# Tuning a nanobody against an MmcQ/YjbR family protein

The nanobody covers a patch of strands and loops, bordered by a helix, on an MmcQ/YjbR family DNA-binding protein from Bacteroidota. This surface mixes hydrophobic side chains with acidic and basic ones. All structures and outcomes described here are model predictions, and none comes from an experiment.

Target sequence: MTLEDLRQTCISLPHVTEDVKYGTDLCFSIGNKIFCGTRIEGPFRTGIKCEESDFAHLVEREGIVPMPRLSKTFWIRIEKANSLTPAEWKNYLRKSYALVLSTLPLKVRQSLK

Starting nanobody: EVQLVESGGGLVQAGGSLRLFCAASGFSISDYLMAWLRQAPGKRREWVAYITRDGYTLYADSVRDRFTISRDNAKNTVSLQMNSLKPEDTAIYFCAAVDPDEDKPNRGDFGADHWGQGTQVTVSS

Backbone model:
């Protein structure tokens, strides 16, 4: 998974916006809430939101840890691109998008239509 | 001392082109992720283009396919070629350098390590 591959997967989802935050991170949002953030250059680091059941087994993999300060909401930090297969990357990115979309206020979700 | 100096801004008609330059002194850009950002009147500063140490480029959607960022590490310069300019591109354009290996937890909005003072670009209709 390269940065461009990850970017293309994220921006292909409906209503996704992208922005650079903290000087080093490319962040993808729906309804102004981030569902994926990735380091542009330097040590690989990608954060996504998971379902509780997915979180439980993913954090046991080498290169995947609970995201600092966000583990209670089941965010993970992926520190090695090969800790997920290409198919798993697409699957978990799409799930993160869906989870964050579901947390938006109803009015915001309706305006995205 | 460390300095980034932008040049090449000015007034141009819509559809025209400009090339911005950013010259660094006091440090080597070869160790840095280099970026252009812009700030329009009354708006927040926004990213425009990034170029990594090994030459990978990223562009904001509003400028993709119209702007081209490049770096010349030997000359210690970064440039931004801006084609098909629109009135919406009117802004002060800033050059920035970011150490991609450094974590600074309180970087603020963008968090660049070095900034230029900016160059004005004005696009008339």
């Amino acid at each position: 998974m390269t940065l461009e591959d990850l970017r293309q997967t994220c921006i292909s989802l409906p209503h996704v916006t992208e922005d650079v935050k903290y000087g080093t991170d490319l962040c993808f949002s729906i309804g102004n809430k981030i569902f994926c953030g990735t380091r542009i250059e330097g040590p690989f680091r990608t954060g996504i939101k998971c379902e509780e059941s997915d979180f439980a087994h993913l954090v046991e993999r080498e290169g995947i840890v609970p995201m600092p300060r966000l583990s209670k909401t089941f965010w993970i930090r992926i520190e090695k691109a090969n800790s997920l297969t290409p198919a798993e990357w697409k699957n978990y990115l799409r799930k993160s998008y869906a989870l964050v979309l579901s947390t938006l206020p109803l009015k915001v979700r309706q305006s995205l239509k | 001392e460390v300095q980034l100096v932008e040049s090449g801004g000015g007034l141009v008609q819509a559809g025209g082109s400009l090339r911005l330059f950013c010259a660094a002194s006091g440090f080597s850009i070869s160790d840095y992720l280099m970026a252009w950002l812009r700030q329009a009147p009354g708006k927040r500063r926004e990213w425009v283009a990034y170029i990594t140490r090994d030459g990978y480029t990223l562009y904001a959607d509003s400028v993709r396919d119209r702007f081209t960022i490049s770096r010349d590490n030997a000359k210690n310069t970064v440039s931004l070629q801006m084609n098909s300019l629109k009135p919406e591109d009117t802004a002060i354009y800033f050059c920035a350098a970011v150490d991609p290996d450094e974590d600074k937890p309180n970087r603020g909005d963008f968090g660049a390590d070095h900034w230029g003072q900016g160059t004005q670009v004005t696009v008339s209709s």

Numbering runs sequentially along each chain, without an antibody scheme, and residues belong to the binder unless marked as the target's. Each step applies one or more swaps to the reference, the best design so far, and is judged against it.

## Step 1: L33Y

With L33Y in CDR1, predicted affinity falls sharply. Leu33 rests against target Ile40, while the tyrosine variant cannot be placed reliably on the target. The larger ring probably crowds this hydrophobic contact. Leucine stays.

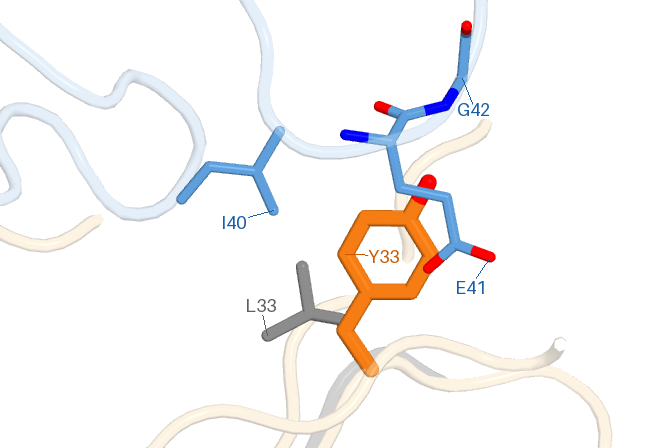
L33Y laid onto the earlier pose near target Ile40, Glu41 and Gly42, with the old side chain gray, the new one orange and target residues blue. Here and below, any dashes link polar atoms that lie close in one sampled model; a bond that most other predictions lack is treated as absent in the text.

## Step 2: P100W

The CDR3 swap P100W underperforms badly in silico and is dropped. Pro100 lies against target Glu41, and its backbone hydrogen-bonds to target Arg39. With tryptophan, no dependable binding mode emerges, which suggests too little room for so bulky a side chain.

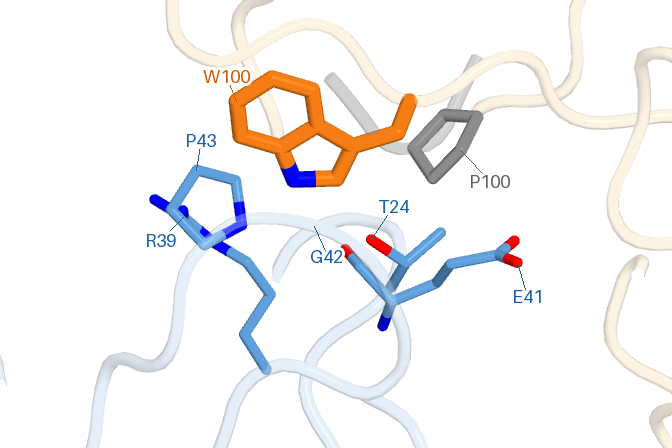
P100W beside target Arg39, Glu41, Gly42 and Pro43.

## Step 3: D54T

Predicted affinity rises with D54T in CDR2. Asp54 puts a negative charge near target Glu41, whereas neutral threonine only grazes that residue. Relief of repulsion is the likely benefit, even though Asp109 loses a backbone hydrogen bond with target Tyr22. This variant becomes the reference.

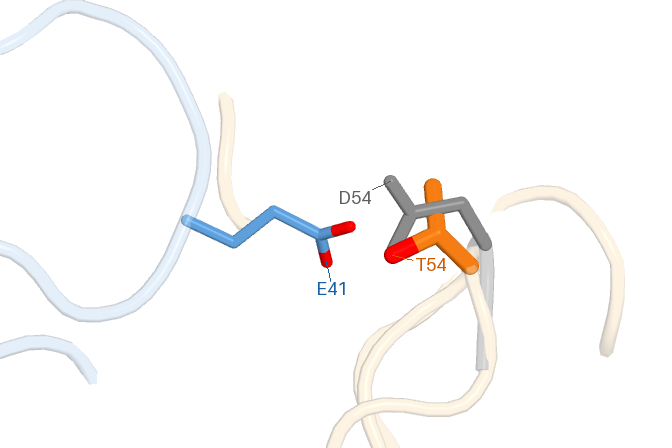
D54T next to target Glu41.

## Step 4: L33K/D103W/F110S

Together, L33K/D103W/F110S are expected to hurt greatly, so the reference stands. There, Leu33 touches target Ile40, and Asp103 in CDR3 forms salt bridges with target Arg39 and Arg45. Phe110 sits against target Val20 and Gly23, sharing a backbone hydrogen bond with the latter. The variant has no trustworthy placement. Losing hydrophobic contact and charge pairing could both matter, but no single swap can be blamed.

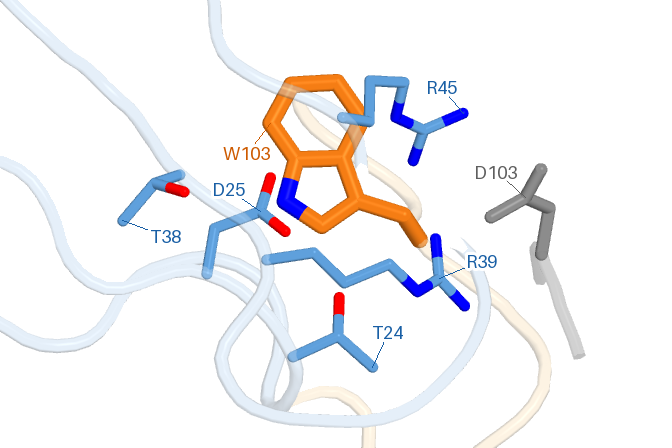
D103W laid onto the earlier pose near target Asp25, Arg39 and Arg45.

## Step 5: R53H

R53H in CDR2 sends predicted affinity steeply down. Arg53 engages target Glu41 through a salt bridge, close packing and a backbone hydrogen bond. Histidine is shorter and mostly neutral, so it probably cannot sustain the charge pair, and the modelled complex becomes uncertain. Arginine is kept.

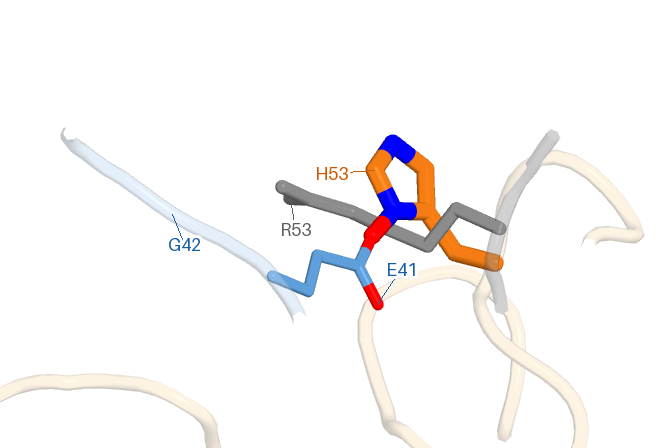
R53H beside target Glu41 and Gly42.

## Step 6: Y56V/V98Q/F110I

The combination Y56V/V98Q/F110I underperforms by a wide margin in silico and is discarded. Tyr56 in CDR2 leans on Leu3 and Glu4 of the target helix and hydrogen-bonds to that glutamate. In CDR3, Val98 brushes target Gly23 and Thr24, and Phe110 contacts target Val20 and Gly23. The variant's position is unresolved. Removing two aromatic rings may be responsible, though the swaps cannot be separated.

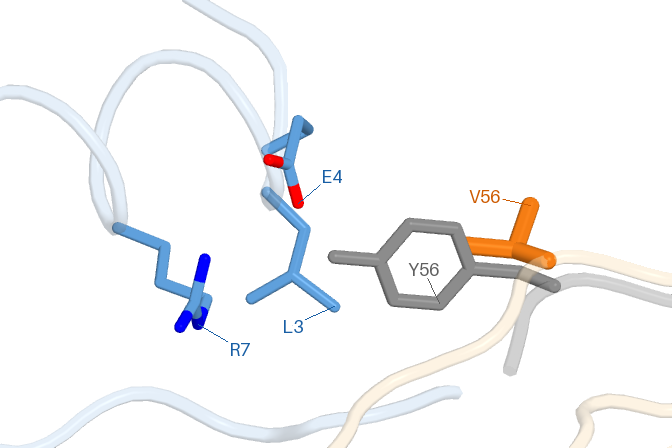
Y56V near target Leu3, Glu4 and Arg7.

## Step 7: Y50K

Y50K in CDR2 is expected to hurt severely. Tyr50 contacts target Val20 and Ile40 and hydrogen-bonds to the backbone of target Gly23. The lysine variant finds no convincing fit, plausibly because a charge is costly to bury among hydrophobic neighbors. The reference is unchanged.

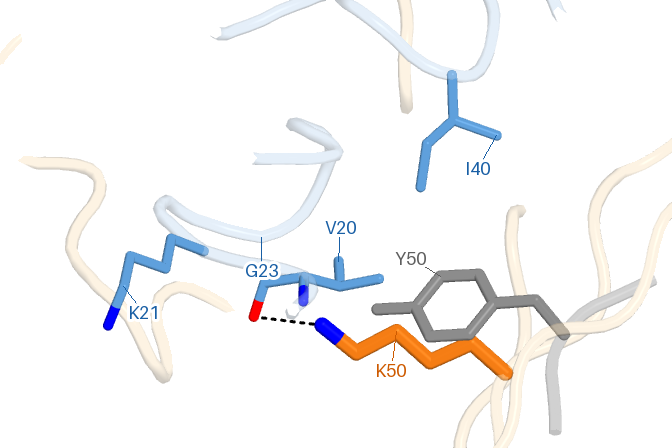
Y50K among target Val20, Lys21, Gly23 and Ile40.

## Step 8: T52Y/E102F/D103N

Under T52Y/E102F/D103N, predicted affinity falls far below the reference, and none of the swaps is kept. Thr52 in CDR2 sits against target Glu41. In CDR3, the Glu102 backbone hydrogen-bonds to target Arg39, while Asp103 pairs with target Arg39 and Arg45. The variant yields no reliable complex. Crowding at position 52 and the loss of acidic groups near the arginines are both possible causes.

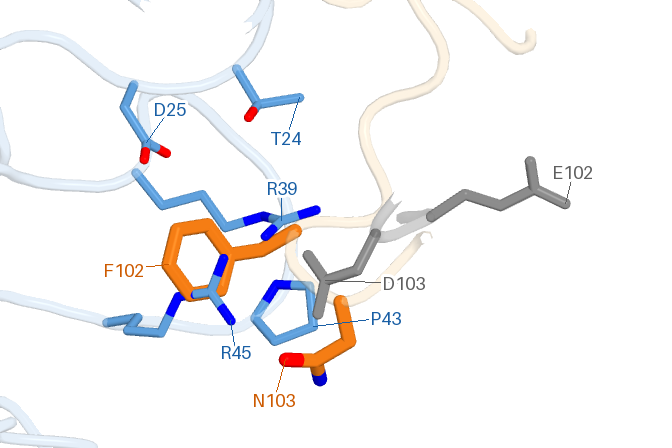
E102F/D103N laid onto the earlier pose near target Arg39, Pro43 and Arg45.

## Step 9: P100V/P105S

The CDR3 pair P100V/P105S outperforms the reference in silico and replaces it. Val100 gives up proline's backbone hydrogen bond to target Arg39, but touches target Gly42 as well as Glu41. Ser105 skims target Tyr22 and Arg45, where Pro105 has no lasting contact.

Elsewhere, Leu33 and Val98 settle against target Thr24, while hydrogen bonds disappear from Tyr50 and Phe110 to target Gly23 and from Glu102 to target Arg39. Removing two rigid prolines may let the loop reseat, but neither swap can take the credit alone.

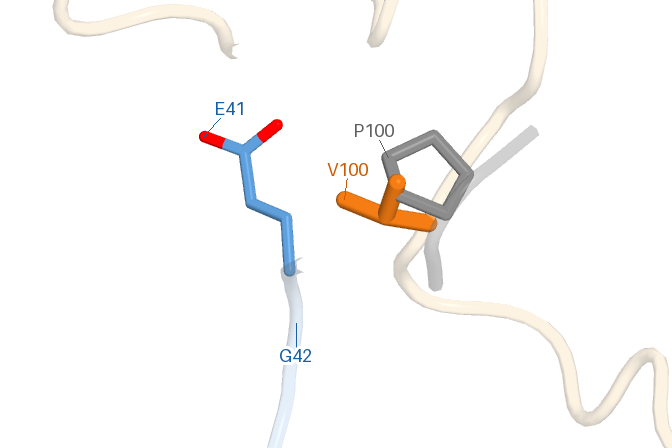
P100V beside target Glu41 and Gly42.

## Step 10: V98Y

V98Y in CDR3 is expected to help and is carried forward. Both valine and tyrosine rest on target Thr24, and Phe110 now gains contact with target Val20. The larger ring may fill the interface better, although its own contacts do little to explain the gain.

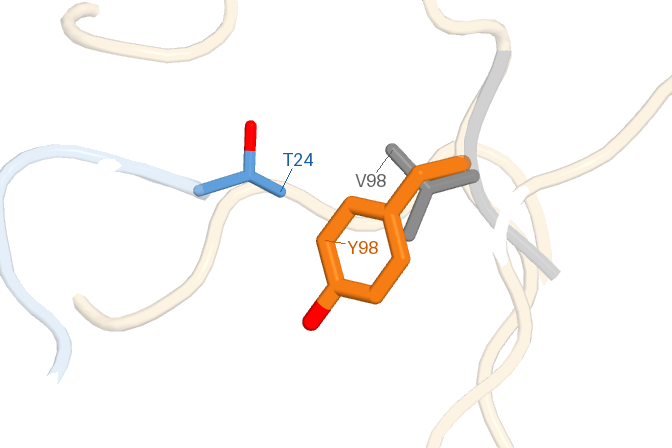
V98Y next to target Thr24.

## Step 11: Y50T/T52K/S105W

Y50T/T52K/S105W brings a large fall in predicted affinity and is rejected. In the reference, Tyr50 meets target Val20 and Ile40, Thr52 meets target Glu41, and Ser105 just reaches target Tyr22. The variant's placement is too uncertain to reveal a cause. As in step 8, a larger residue replaces Thr52, but other swaps again cloud that clue.

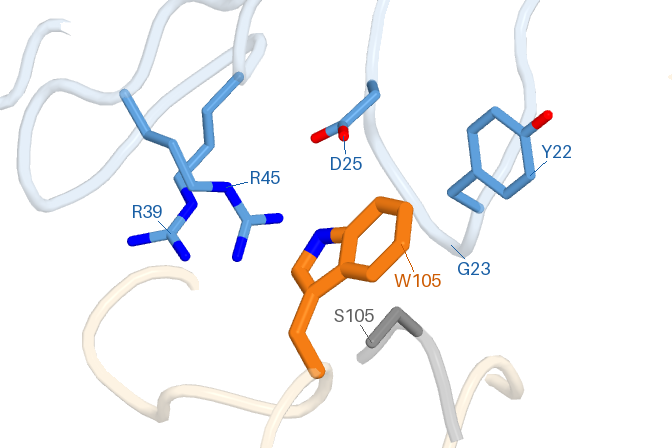
S105W laid onto the earlier pose near target Tyr22, Asp25 and Arg45.

## Step 12: Y56F

Y56F underperforms in silico, so tyrosine remains. Phenylalanine preserves the packing against target Leu3 and Glu4 but loses the hydrogen bond to the glutamate. Because the side chains differ only by a hydroxyl, this comparison suggests that the bond is useful.

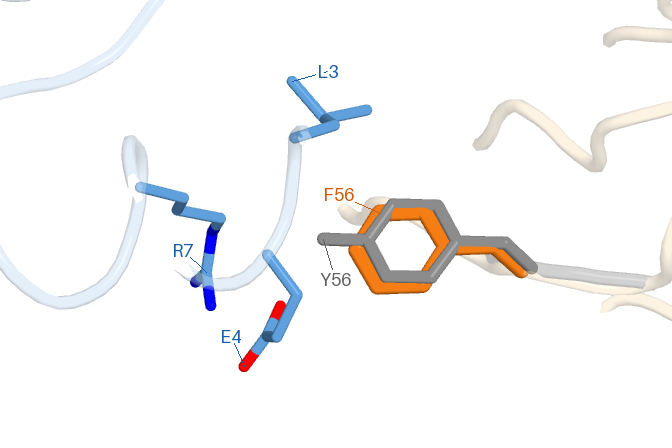
Y56F near target Leu3, Glu4 and Arg7.

## Step 13: Y50S/V100P/D101E

With Y50S/V100P/D101E, predicted affinity rises, giving a new reference. Ser50 lacks tyrosine's contacts with target Val20 and Ile40. Restored Pro100 regains its backbone hydrogen bond to target Arg39, as does Glu102. Glu101 lightly touches target Arg39, Gly42 and Pro43, whereas Asp101 grazes only the last.

Tyr98 also reaches target Tyr22, and framework Asp61 hydrogen-bonds to the backbone of target Glu18. In exchange, Trp47 loses its hydrogen bond to target Asp19, and Phe110 its contact with target Val20. The gains apparently outweigh the losses, though each swap's share is unknown. A ring at position 50 seems dispensable in this setting.

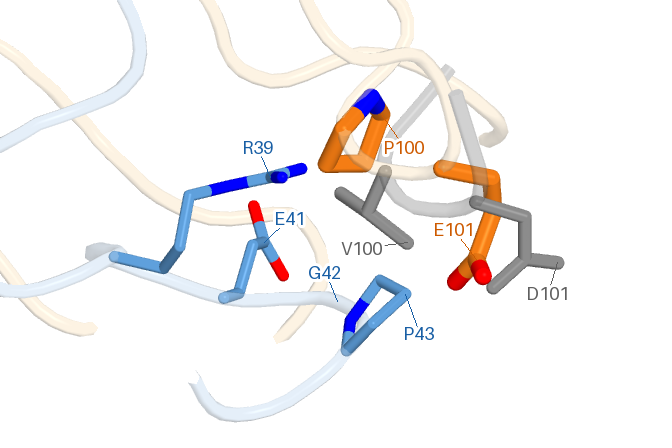
V100P/D101E beside target Arg39, Glu41, Gly42 and Pro43.

## Step 14: S105R

S105R leaves predicted affinity about level, and serine stays. Both side chains lie against target Tyr22. Arginine adds a salt bridge with target Asp25 but also approaches the positive target Arg45, so attraction and repulsion may cancel.

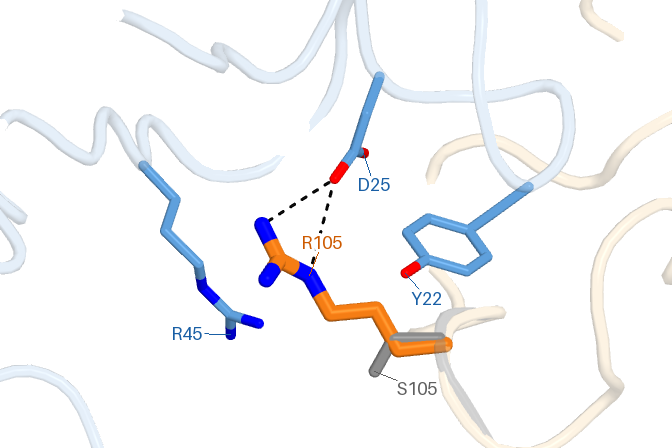
S105R among target Tyr22, Asp25 and Arg45.

## Step 15: Y56H/S105L

The pair Y56H/S105L is expected to hurt and is set aside. His56 keeps the hydrogen bond to target Glu4 but loses tyrosine's packing against target Leu3 and Glu4. Leu105 retains contact with target Tyr22 and adds target Arg45. Read alongside step 12, this suggests that position 56 needs both packing and hydrogen bonding, although the leucine may share the blame.

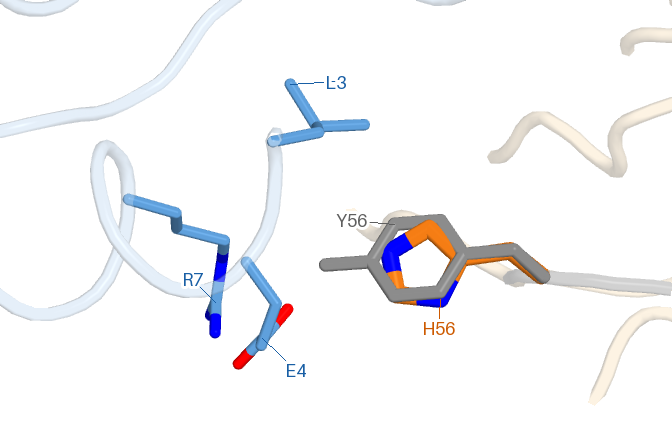
Y56H near target Leu3, Glu4 and Arg7.

## Step 16: S105N

S105N roughly matches the reference in silico and is not adopted. Asparagine makes no consistent target contact, so serine's contact with target Tyr22 probably contributes little.

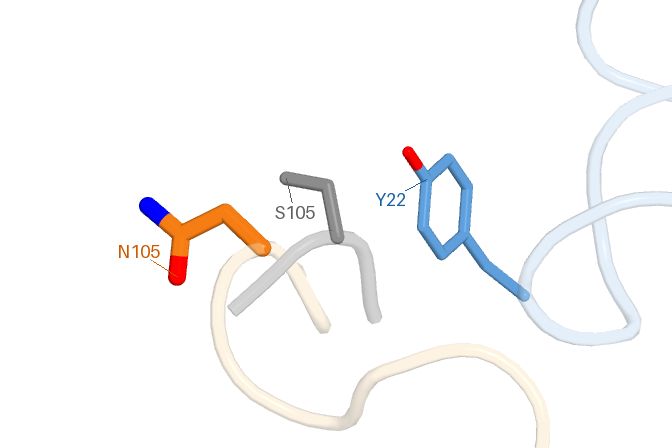
S105N near target Tyr22.

## The resulting design

The best design is the reference from step 13, which carries Y50S/D54T/V98Y/D101E/P105S. It far outperforms the starting nanobody in silico, and its interface is predicted with confidence.

Final nanobody: EVQLVESGGGLVQAGGSLRLFCAASGFSISDYLMAWLRQAPGKRREWVASITRTGYTLYADSVRDRFTISRDNAKNTVSLQMNSLKPEDTAIYFCAAYDPEEDKSNRGDFGADHWGQGTQVTVSS

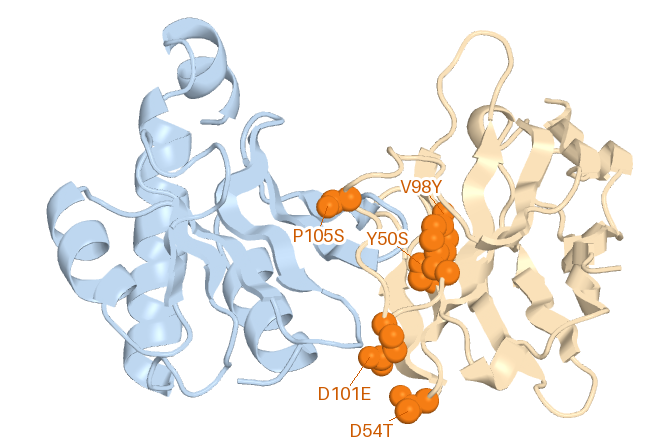
The whole final complex, with the target pale blue, the binder pale orange and side chains that differ from the start as orange spheres.

## What this target wants from a binder

Around target Glu41, the predictions favor a long, positive Arg53 and a neutral residue such as threonine at 54, with compact Thr52 alongside. At the target helix they favor Tyr56, which both packs and hydrogen-bonds. Leu33 and Leu58 cover target Ile40, while framework Trp47, Asp61 and Arg64 engage the target strand from Thr17 to Val20. Of these five, only Leu33 is probed by a swap.

In CDR3, the favored design lays aromatic Tyr98 across target Tyr22, Gly23 and Thr24. The backbones of Pro100 and Glu102 hold target Arg39, and acidic Asp103 pairs with target Arg45. Position 105 accepts serine, arginine or asparagine about equally, and position 50 in CDR2 can be small in this design.

The predictions argue against bulky rings at 33 and 100, lysine at 50, histidine at 53, aspartate at 54 and loss of the Tyr56 hydroxyl.